The surface this antibody covered ran from the edge of a strand, across a short helix, to the loop and helix beyond it. It belonged to an RNA-binding S4 domain-containing protein from Verrucomicrobiota, and the binder was an Fv, a pair of heavy-chain and light-chain variable domains.

Target sequence: MSSLSPTTITIQSDVIELCQILKFEGLVSSGGEAKQIIVNELVKVNGETETRKRRKISHGDTIEYQGSSYLVAGPTAS

Starting binder: VH: QVQLVQSGAEVKKPGSSVKVSCRASGGSLGDYSVSWVRQAPGQGLEWMGGILPIPGLTHYAQKFQGRVTITADASTSTAYMELSSLRSEDTAVYYCARRGADDSDDNDDYVTAIEYWGQGTLVTVSS VL: AIRMTQSPSSVSASVGDRVTITCRASQSISNRLAWYQQKPGKAPKLLIYSASRLQSGVPSRFSGSGSGTDFTLTISSLQPEDFATYYCQQYKGGPFTFGPGTKVDIK

Computed backbone of the complex, before any changes:
């Protein structure tokens, strides 16, 4: 298993879609590609393969794809 | 056509903060990634961070993490960059820049390069 | 972060010359590379996106090529308005880093 040194990204809402992060960070060339790599089991969320095209991401989640790693920081419920 | 208009030049003392605004006209910011890019005198372009205004996703370059805050107000089509704890090395022209629209002829929404740039805001930090 | 380099740092050229500028990424960025032109006192202007696609309104003497880590911008016949600084930028993974620039000057 690899230890990835994650880049922190910040969300201002409680949640965001995984596809939006993949597009924003340029990890994919399009929304269609984002959905395709998710269903093809190429993306991990919190160390586990994610296959849900509409996966919601919130504070504390990690995302891994092709050697890129992101830690999501956002509002925490009090 | 989209135009990005930035707030005017500022002179700041070390240790203070600056907040630069970037207003879009002829188009919107809300659905498009907006970057902040600076250029010190005689130097190259440096990406500071970016925001997707809806739903409010930001990424800051590690060099600026902890000092920069990027926000946006979709209702006024305005993005903001605030840089705190200013030093003389922060003297630069600060640009806002928005991704272009996807105008491909298929139905996918392609990730685009920066197309629209603001005119730049000179921030001078001196004692 | 993905490091971007450019070569040469500057070039002196005459009107009509063919000018080639290279950009190298520290890891594969597939085709997610843009080229910008910047004149003194002005904001950058997009020339090329997706490594090889010409932005609307940009003269056809500009072309881009490459994929992966090695990219080129070519000006087939340099014109007086082309004397500027040229930057590459990767947009494959944030932070979206720029190359250090290549200045094209009058010989």
């Amino acid at each position: 298993m690899s230890s990835l040194s994650p880049t922190t990204i910040t969300i201002q809402s409680d949640v965001i879609e995984l596809c939006q992060i993949l597009k924003f960070e340029g990890l994919v060339s399009s929304g269609g590609e984002a959905k395709q790599i998710i269903v093809n089991e190429l993306v991990k969320v919190n160390g586990e393969t994610e296959t849900r095209k509409r996966r919601k991401i919130s504070h504390g989640d990690t995302i891994e794809y092709q050697g890129s790693s992101y830690l999501v920081a956002g509002p925490t419920a009090s | 056509q989209v135009q990005l208009v930035q707030s005017g030049a500022e002179v700041k003392k070390p240790g203070s903060s600056v907040k630069v605004s970037c207003r879009a006209s002829g188009g919107s910011l809300g659905d498009y990634s907006v970057s902040w890019v600076r250029q010190a005198p005689g130097q190259g372009l440096e990406w500071m961070g970016g925001i997707l205004p809806i739903p409010g996703l930001t990424h800051y370059a590690q060099k600026f993490q902890g000092r920069v805050t990027i926000t946006a107000d979709a209702s006024t089509s305005t993005a903001y960059m605030e840089l705190s704890s200013l030093r003389s090395e922060d003297t630069a022209v600060y640009y806002c820049a928005r991704r272009g629209a996807d105008d491909s002829d298929d139905n996918d929404d392609y990730v685009t390069a920066i197309e629209y740039w603001g005119q730049g805001t000179l921030v001078t930090v001196s004692s | 972060a993905i490091r971007m380099t450019q070569s040469p740092s500057s070039v002196s050229a005459s009107v009509g010359d063919r000018v080639t500028i290279t950009c190298r990424a520290s890891q594969s960025i597939s085709n997610r590379l843009a080229w910008y032109q910047q004149k003194p006192g002005k904001a950058p202007k997009l020339l090329i996106y997706s490594a090889s696609r010409l932005q609307s309104g940009v003269p056809s003497r500009f072309s881009g090529s490459g994929s992966g880590t090695d990219f080129t911008l070519t000006i087939s016949s340099l014109q007086p308005e082309d004397f500027a600084t040229y930057y590459c930028q990767q947009y494959k993974g944030g932070p979206f880093t720029f190359g250090p620039g290549t200045k094209v000057d009058i010989k």

Residues are numbered sequentially along each chain, not by an antibody numbering scheme. Every structure and outcome here came from computation, not from a lab measurement.

In the starting model, heavy-chain CDR-H2 lay against the target's Ile9, Ile16, Ile21 and Phe24. CDR-H3 reached target Lys23 and the stretch from Ser29 to Gly32, while the light chain met Glu25 and the loop after it. Each variant was built on the best design so far, the incumbent, and compared with it.

## Heavy-chain G56D/L57D

All told, the G56D/L57D variant was predicted to bind more weakly than the starting design. In CDR-H2, Gly56 had made a backbone hydrogen bond with target Gln12, and Leu57 had nestled among target Ile9, Ile16, Ile21 and Phe24. With aspartates there, the complex could not be modelled reliably. Burying charge in a greasy patch was a plausible cost, though neither substitution was tested alone.

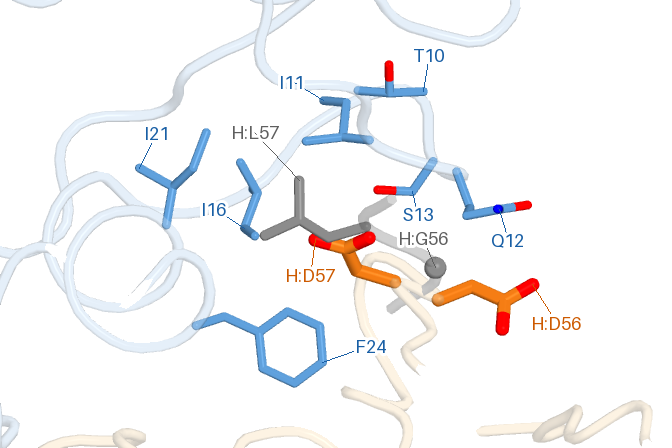
Heavy-chain G56D/L57D near target Gln12, Ile16, Ile21 and Phe24, with old side chains in gray, new ones in orange and target residues in blue. Throughout, dashed lines are the polar contacts of just the one model drawn; the text goes by what most predictions agree on, which may be fewer bonds.

## Light-chain K92S

With K92S included, the binder was expected to outbind the incumbent, and this variant took its place. Lys92 in CDR-L3 had only grazed target Glu25, Gly26, Leu27 and Gln66, and serine grazed the same residues apart from Gln66.

Nearby, light-chain Arg32 traded a hydrogen bond to the target's Val28 backbone for bonds to the Leu27 backbone and Ser29, while heavy-chain Pro55 lost touch with target Gln20. Removing a positive charge may have let Arg32 settle better against the loop.

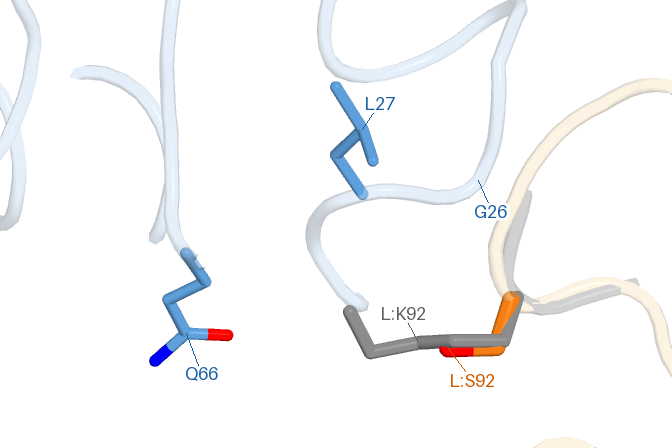
Light-chain K92S beside target Gly26, Leu27 and Gln66.

## Heavy-chain V111Y

V111Y likely made a poorer binder than the incumbent. Val111 in CDR-H3 had rested against target Lys23 and Ser29 and shared a backbone hydrogen bond with Ser29. Tyrosine kept only the Lys23 contact, and heavy-chain Asp108 and Asp109 lost bonds to the target backbone at Gly31 and Gly32.

The larger ring probably nudged the loop out of register. A new salt bridge from light-chain Arg32 to target Glu33 did not make up the difference.

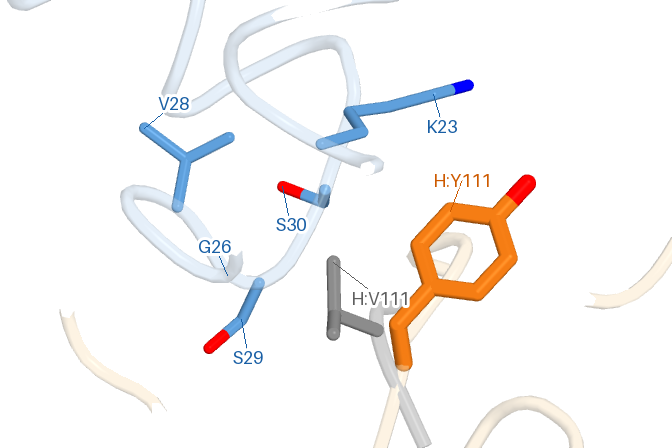
Heavy-chain V111Y with target Lys23, Val28, Ser29 and Ser30.

## Heavy-chain L52F

Following L52F, the complex showed severely impaired binding in the prediction. Leu52 in CDR-H2 had sat against target Phe24, and the phenylalanine variant found no dependable placement. Two aromatic rings can pair well, but this spot may have lacked room for a second one.

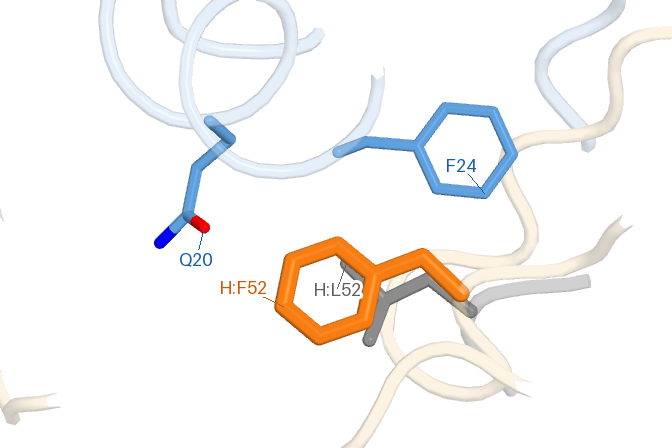
Heavy-chain L52F next to target Gln20 and Phe24.

## Heavy-chain D108A/D109W

The computed consequence of D108A/D109W was a loss of binding strength. In CDR-H3, Asp108 had hydrogen-bonded to target Ser30 and the backbone of Gly31 and Gly32. Asp109 had formed a salt bridge with target Lys23 and also bonded to Gly31.

The variant's position on the target was uncertain. Carboxylates suit both a lysine and the exposed backbone amides at the start of a helix, and neither alanine nor tryptophan could offer that chemistry.

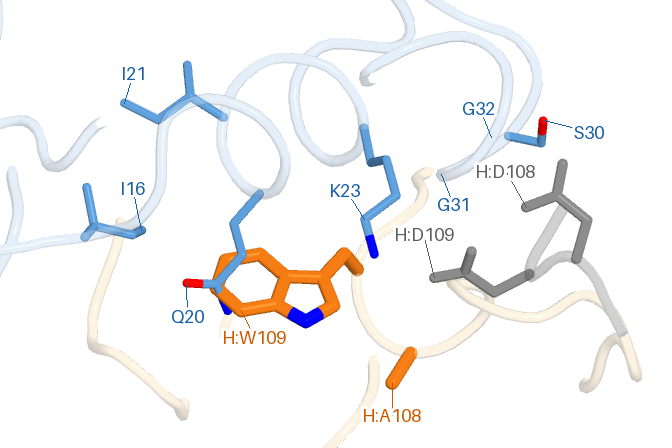
Heavy-chain D108A/D109W, laid onto the earlier design's pose, near target Lys23, Ser30, Gly31 and Gly32.

## Heavy-chain R99H/light-chain G93Q

The binder was altered by R99H/G93Q, and its predicted grip loosened greatly. Heavy-chain Arg99 had donated hydrogen bonds to the backbone of target Lys23 and Phe24, and light-chain Gly93 had made a backbone bond with target Glu25. No trustworthy complex emerged. Histidine may have fallen short of arginine's reach, or glutamine may have crowded CDR-L3.

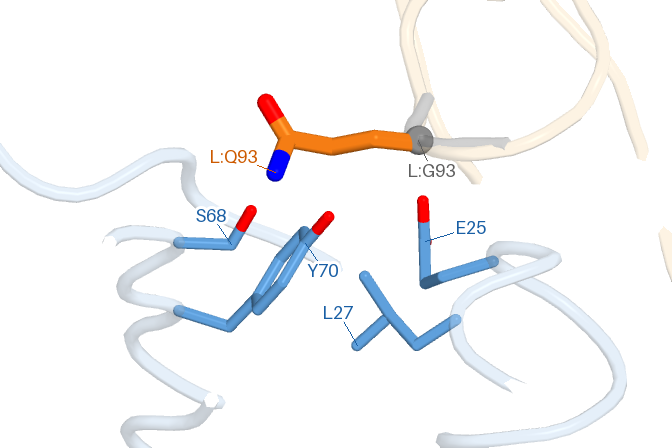
Light-chain G93Q, laid onto the earlier design's pose, near target Glu25 and Leu27.

## Light-chain Y91R

Overall, the Y91R variant was predicted to bind far more weakly. Tyr91 in CDR-L3 had only brushed target Glu25 and Gly26, yet the arginine variant could not be placed with confidence. Such faint contacts did not explain the result, and the tyrosine may instead have supported the antibody's own loops.

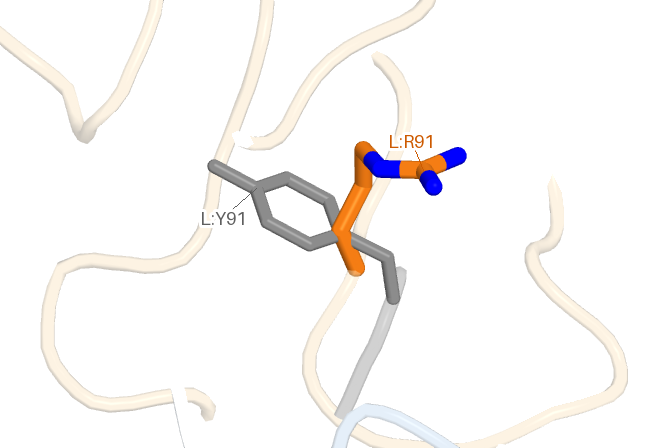
Light-chain Y91R, with no target residue close enough to be drawn.

## Heavy-chain P55Y

Carrying P55Y, the binder was expected to outbind the incumbent by a wide margin, and the substitution joined K92S. Pro55 in CDR-H2 had touched only target Ile16. Tyrosine lay against both Ile16 and Gln20, and its backbone hydrogen-bonded with target Gln12 and Ser13, while heavy-chain Gly56 gave up its bond to Gln12.

Next door, heavy-chain Leu57 reached target Ile11 and Thr58 added a bond to target Thr10. Replacing proline freed a backbone amide and supplied a broad ring, and both may have helped.

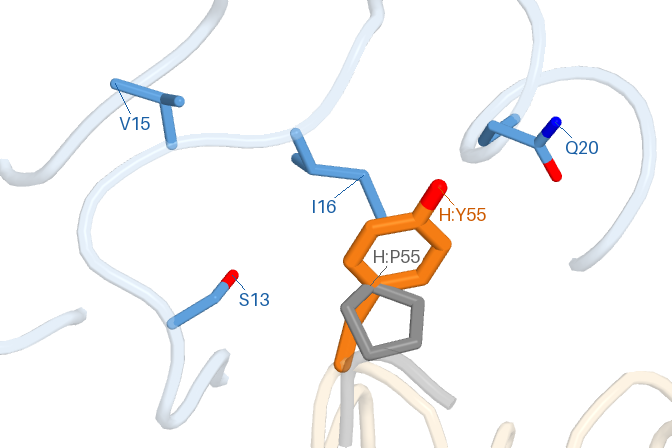
Heavy-chain P55Y with target Ser13, Val15, Ile16 and Gln20.

## Heavy-chain G50N/L52M

G50N/L52M likely gave a much poorer binder than the incumbent. Gly50, at the base of CDR-H2, had hardly reached target Phe24. Asparagine now pressed against it, and methionine kept the contact Leu52 had made.

The contacts alone did not account for the drop. A buried amide without a hydrogen-bond partner on the target could have been costly, as could methionine's flexibility.

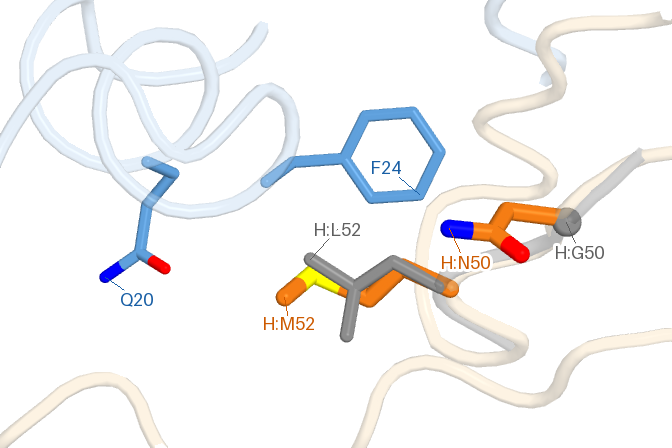
Heavy-chain G50N/L52M beside target Gln20 and Phe24.

## Heavy-chain L57Q/V111N

After L57Q/V111N, modelled binding was badly impaired. Leu57 had contacted target Ile9, Ile11, Ile16, Ile21 and Phe24, while Val111 had fitted against target Lys23 and Ser29. No reliable arrangement was found for the variant. Both substitutions put polar amides where hydrocarbon had been tucked in, and either could have been responsible.

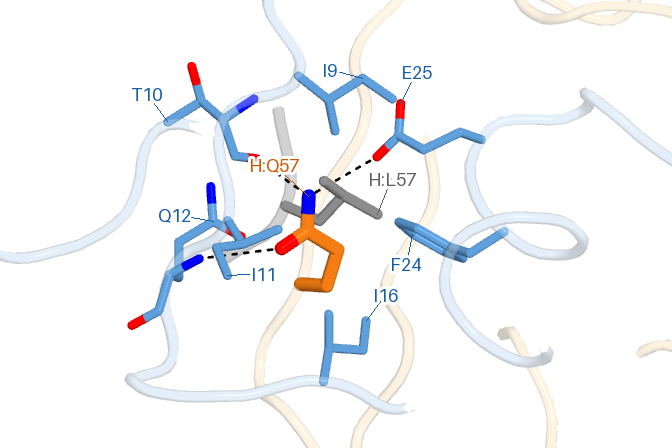
Heavy-chain L57Q among target Ile9, Ile11, Ile16 and Phe24.

## Heavy-chain Y55L

For complex formation, Y55L meant a large predicted loss. Tyr55 had covered target Ile16 and Gln20 and made backbone bonds with Gln12 and Ser13, but leucine left the docking unresolved. Leucine also has a backbone amide and is hydrophobic, which suggested that those features were not enough.

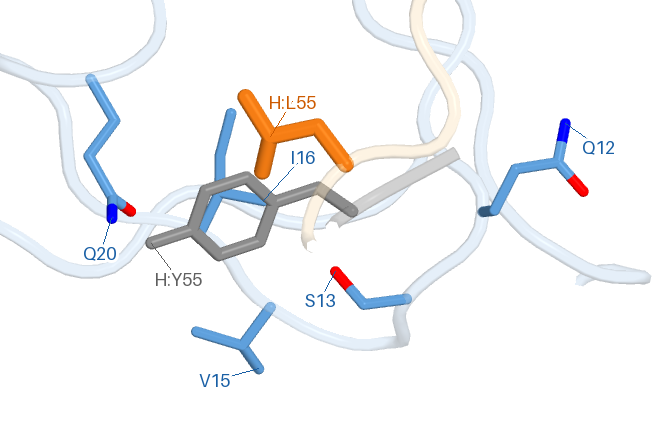
Heavy-chain Y55L near target Gln12, Ser13, Ile16 and Gln20.

## Heavy-chain G50R

G50R sharply loosened the binder's computed hold on the target. Glycine had left little more than a glancing contact with target Phe24, and with arginine there was no convincing model of the complex. A long, charged side chain was probably too much to bury there.

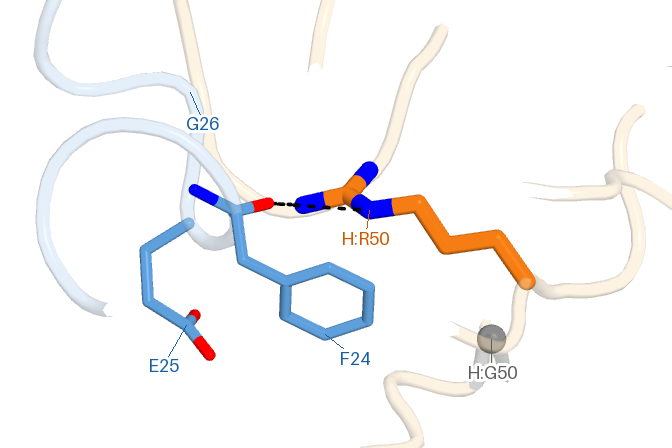
Heavy-chain G50R near target Phe24, Glu25 and Gly26.

## Heavy-chain Y55S

Taken as a whole, the Y55S variant was predicted to bind much more weakly. Serine kept a hydroxyl but removed the ring that had spanned target Ile16 and Gln20, and the binder's placement became uncertain. Together with the leucine result, this pointed to the size and flat shape of tyrosine.

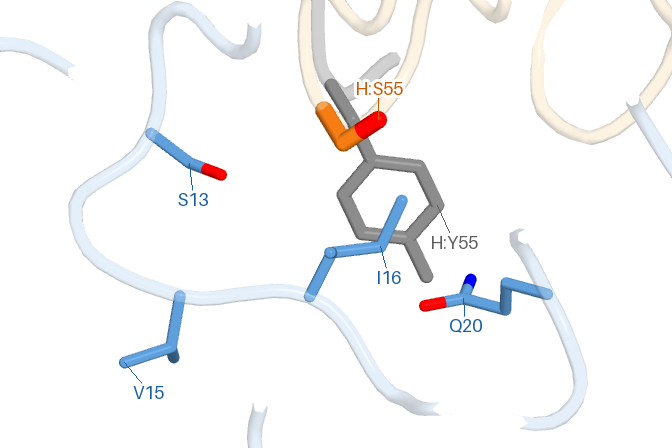
Heavy-chain Y55S near target Ser13, Ile16 and Gln20.

## Heavy-chain G50Q/Y110M

With G50Q/Y110M in place, the binder was expected to outperform the incumbent, and both substitutions were carried forward. Gln50 filled in against target Phe24 and hydrogen-bonded to its backbone. In CDR-H3, Tyr110 had leaned on target Ser30, whereas methionine only skimmed Ser29 and Ser30.

Light-chain Arg32 gained contact with target Ser29, while heavy-chain Ser33 lost Phe24 and Leu57 lost Ile16 and Ile21. Glutamine may have had the reach that asparagine lacked without arginine's charge, but its contribution was never separated from methionine's.

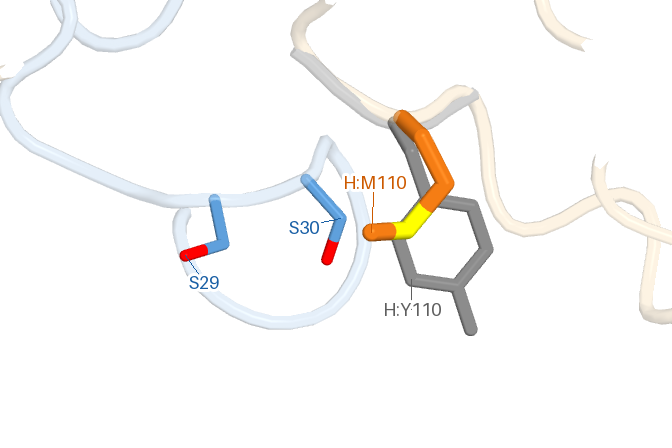
Heavy-chain Y110M beside target Ser29 and Ser30.

## Heavy-chain E115P/light-chain S92F

E115P/S92F was likely on par with the incumbent, which stayed in place. Heavy-chain position 115 in CDR-H3 had no lasting target contact with either side chain. Light-chain Phe92 settled against target Leu27, which serine had only grazed.

Other contacts came and went, with light-chain Gly94 losing its backbone bond to target Glu25 and Arg32 swapping its bond to Ser29 for one to the Leu27 backbone. The gains and losses apparently balanced, suggesting that position 92 did not have to be small.

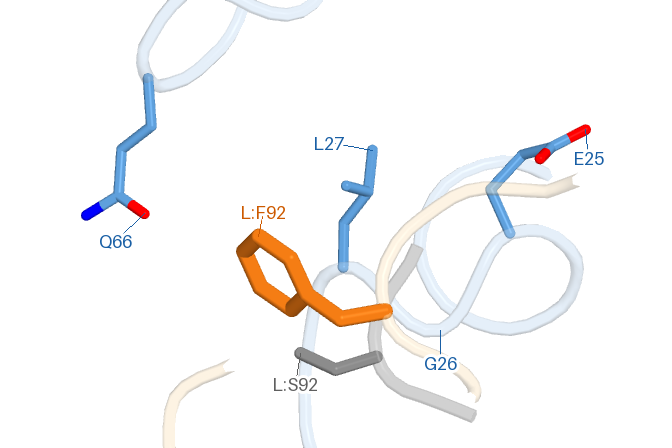
Light-chain S92F with target Glu25, Gly26, Leu27 and Gln66.

## Heavy-chain Y55G/D108N

Following Y55G/D108N, predicted binding fell steeply. Gly55 retained the backbone bonds with target Gln12 and Ser13 but could not cover Ile16 and Gln20. Asn108 lost the aspartate's hydrogen bonds to target Ser30 and Gly32. Either change could have mattered, but the backbone bonds at position 55 did not rescue the pair.

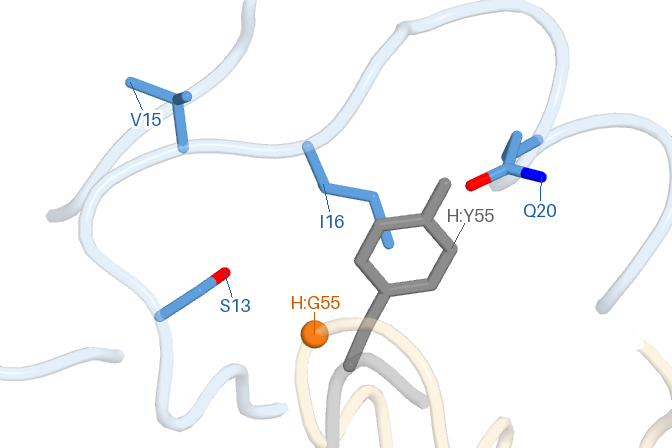
Heavy-chain Y55G near target Ser13, Val15, Ile16 and Gln20.

## Light-chain G93Y

The computed effect of G93Y on binding was a large loss. Gly93 in CDR-L3 had by then only faint contact with target Glu25 and Gly26. Tyrosine lay against target Leu27 and hydrogen-bonded to Gln66, so the contacts offered no explanation. The loop may have needed a backbone shape that glycine adopts easily, which would also fit the earlier glutamine variant.

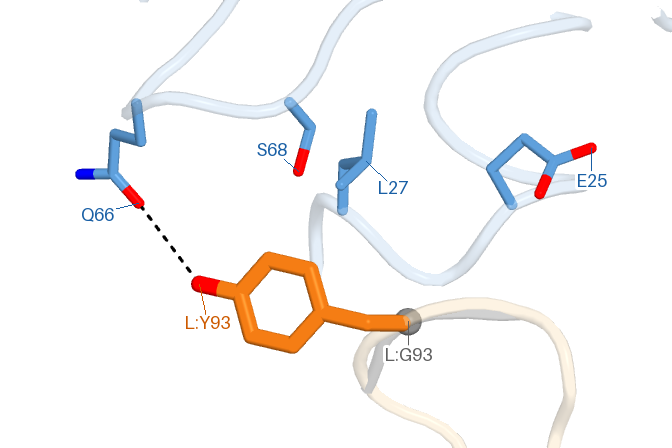
Light-chain G93Y with target Glu25, Leu27, Gln66 and Ser68.

## Heavy-chain I51V

I51V left the binder's predicted grip about as it was, and the substitution was not kept. Isoleucine and valine at this CDR-H2 position both made only marginal contact with target Phe24, though heavy-chain Leu57 regained target Ile16. Trimming a side chain so little involved in the interface apparently cost little.

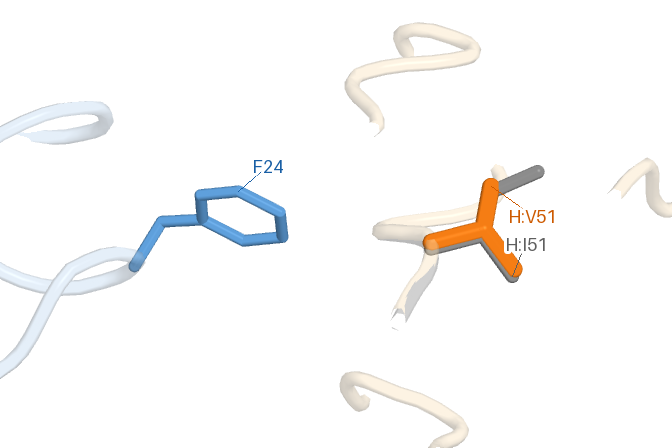
Heavy-chain I51V near target Phe24.

## What the predictions favored

The best design combined heavy-chain G50Q/P55Y/Y110M with light-chain K92S. It had a confidently modelled interface and was predicted to bind far better than the starting antibody.

Final binder: VH: QVQLVQSGAEVKKPGSSVKVSCRASGGSLGDYSVSWVRQAPGQGLEWMGQILPIYGLTHYAQKFQGRVTITADASTSTAYMELSSLRSEDTAVYYCARRGADDSDDNDDMVTAIEYWGQGTLVTVSS VL: AIRMTQSPSSVSASVGDRVTITCRASQSISNRLAWYQQKPGKAPKLLIYSASRLQSGVPSRFSGSGSGTDFTLTISSLQPEDFATYYCQQYSGGPFTFGPGTKVDIK

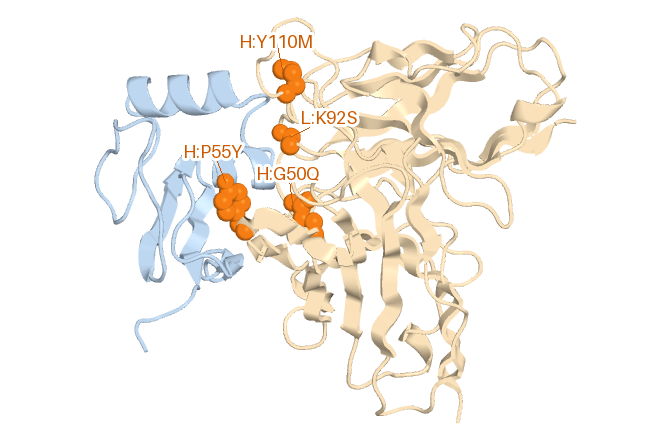
The whole final complex, with the target in pale blue, the binder in pale orange and the side chains that differ from the start as orange spheres.

Around target Phe24 and the neighboring isoleucines, the predictions favored a closely fitted CDR-H2. That meant leucines at heavy-chain 52 and 57, and a tyrosine at 55 to cover target Ile16 and Gln20 while bonding to the Gln12 and Ser13 backbone. Glutamine at heavy-chain 50, tested only alongside Met110, reached the Phe24 backbone. Heavy-chain Thr58 and His59, never varied, held target Thr10 and Glu25.

From target Lys23 to Gly32, the models preferred aspartates at heavy-chain 108 and 109 and a compact valine at 111. In the light chain, they favored keeping Tyr91 and Gly93 and replacing Lys92 with serine, while Arg32 bonded to the target's loop.

The changes to avoid were polar or charged groups in the isoleucine patch, arginine at heavy-chain 50, larger rings at heavy-chain 52 and 111, and loss of the ring at 55. Extra contacts alone, as with tyrosine at light-chain 93, did not ensure better predicted binding.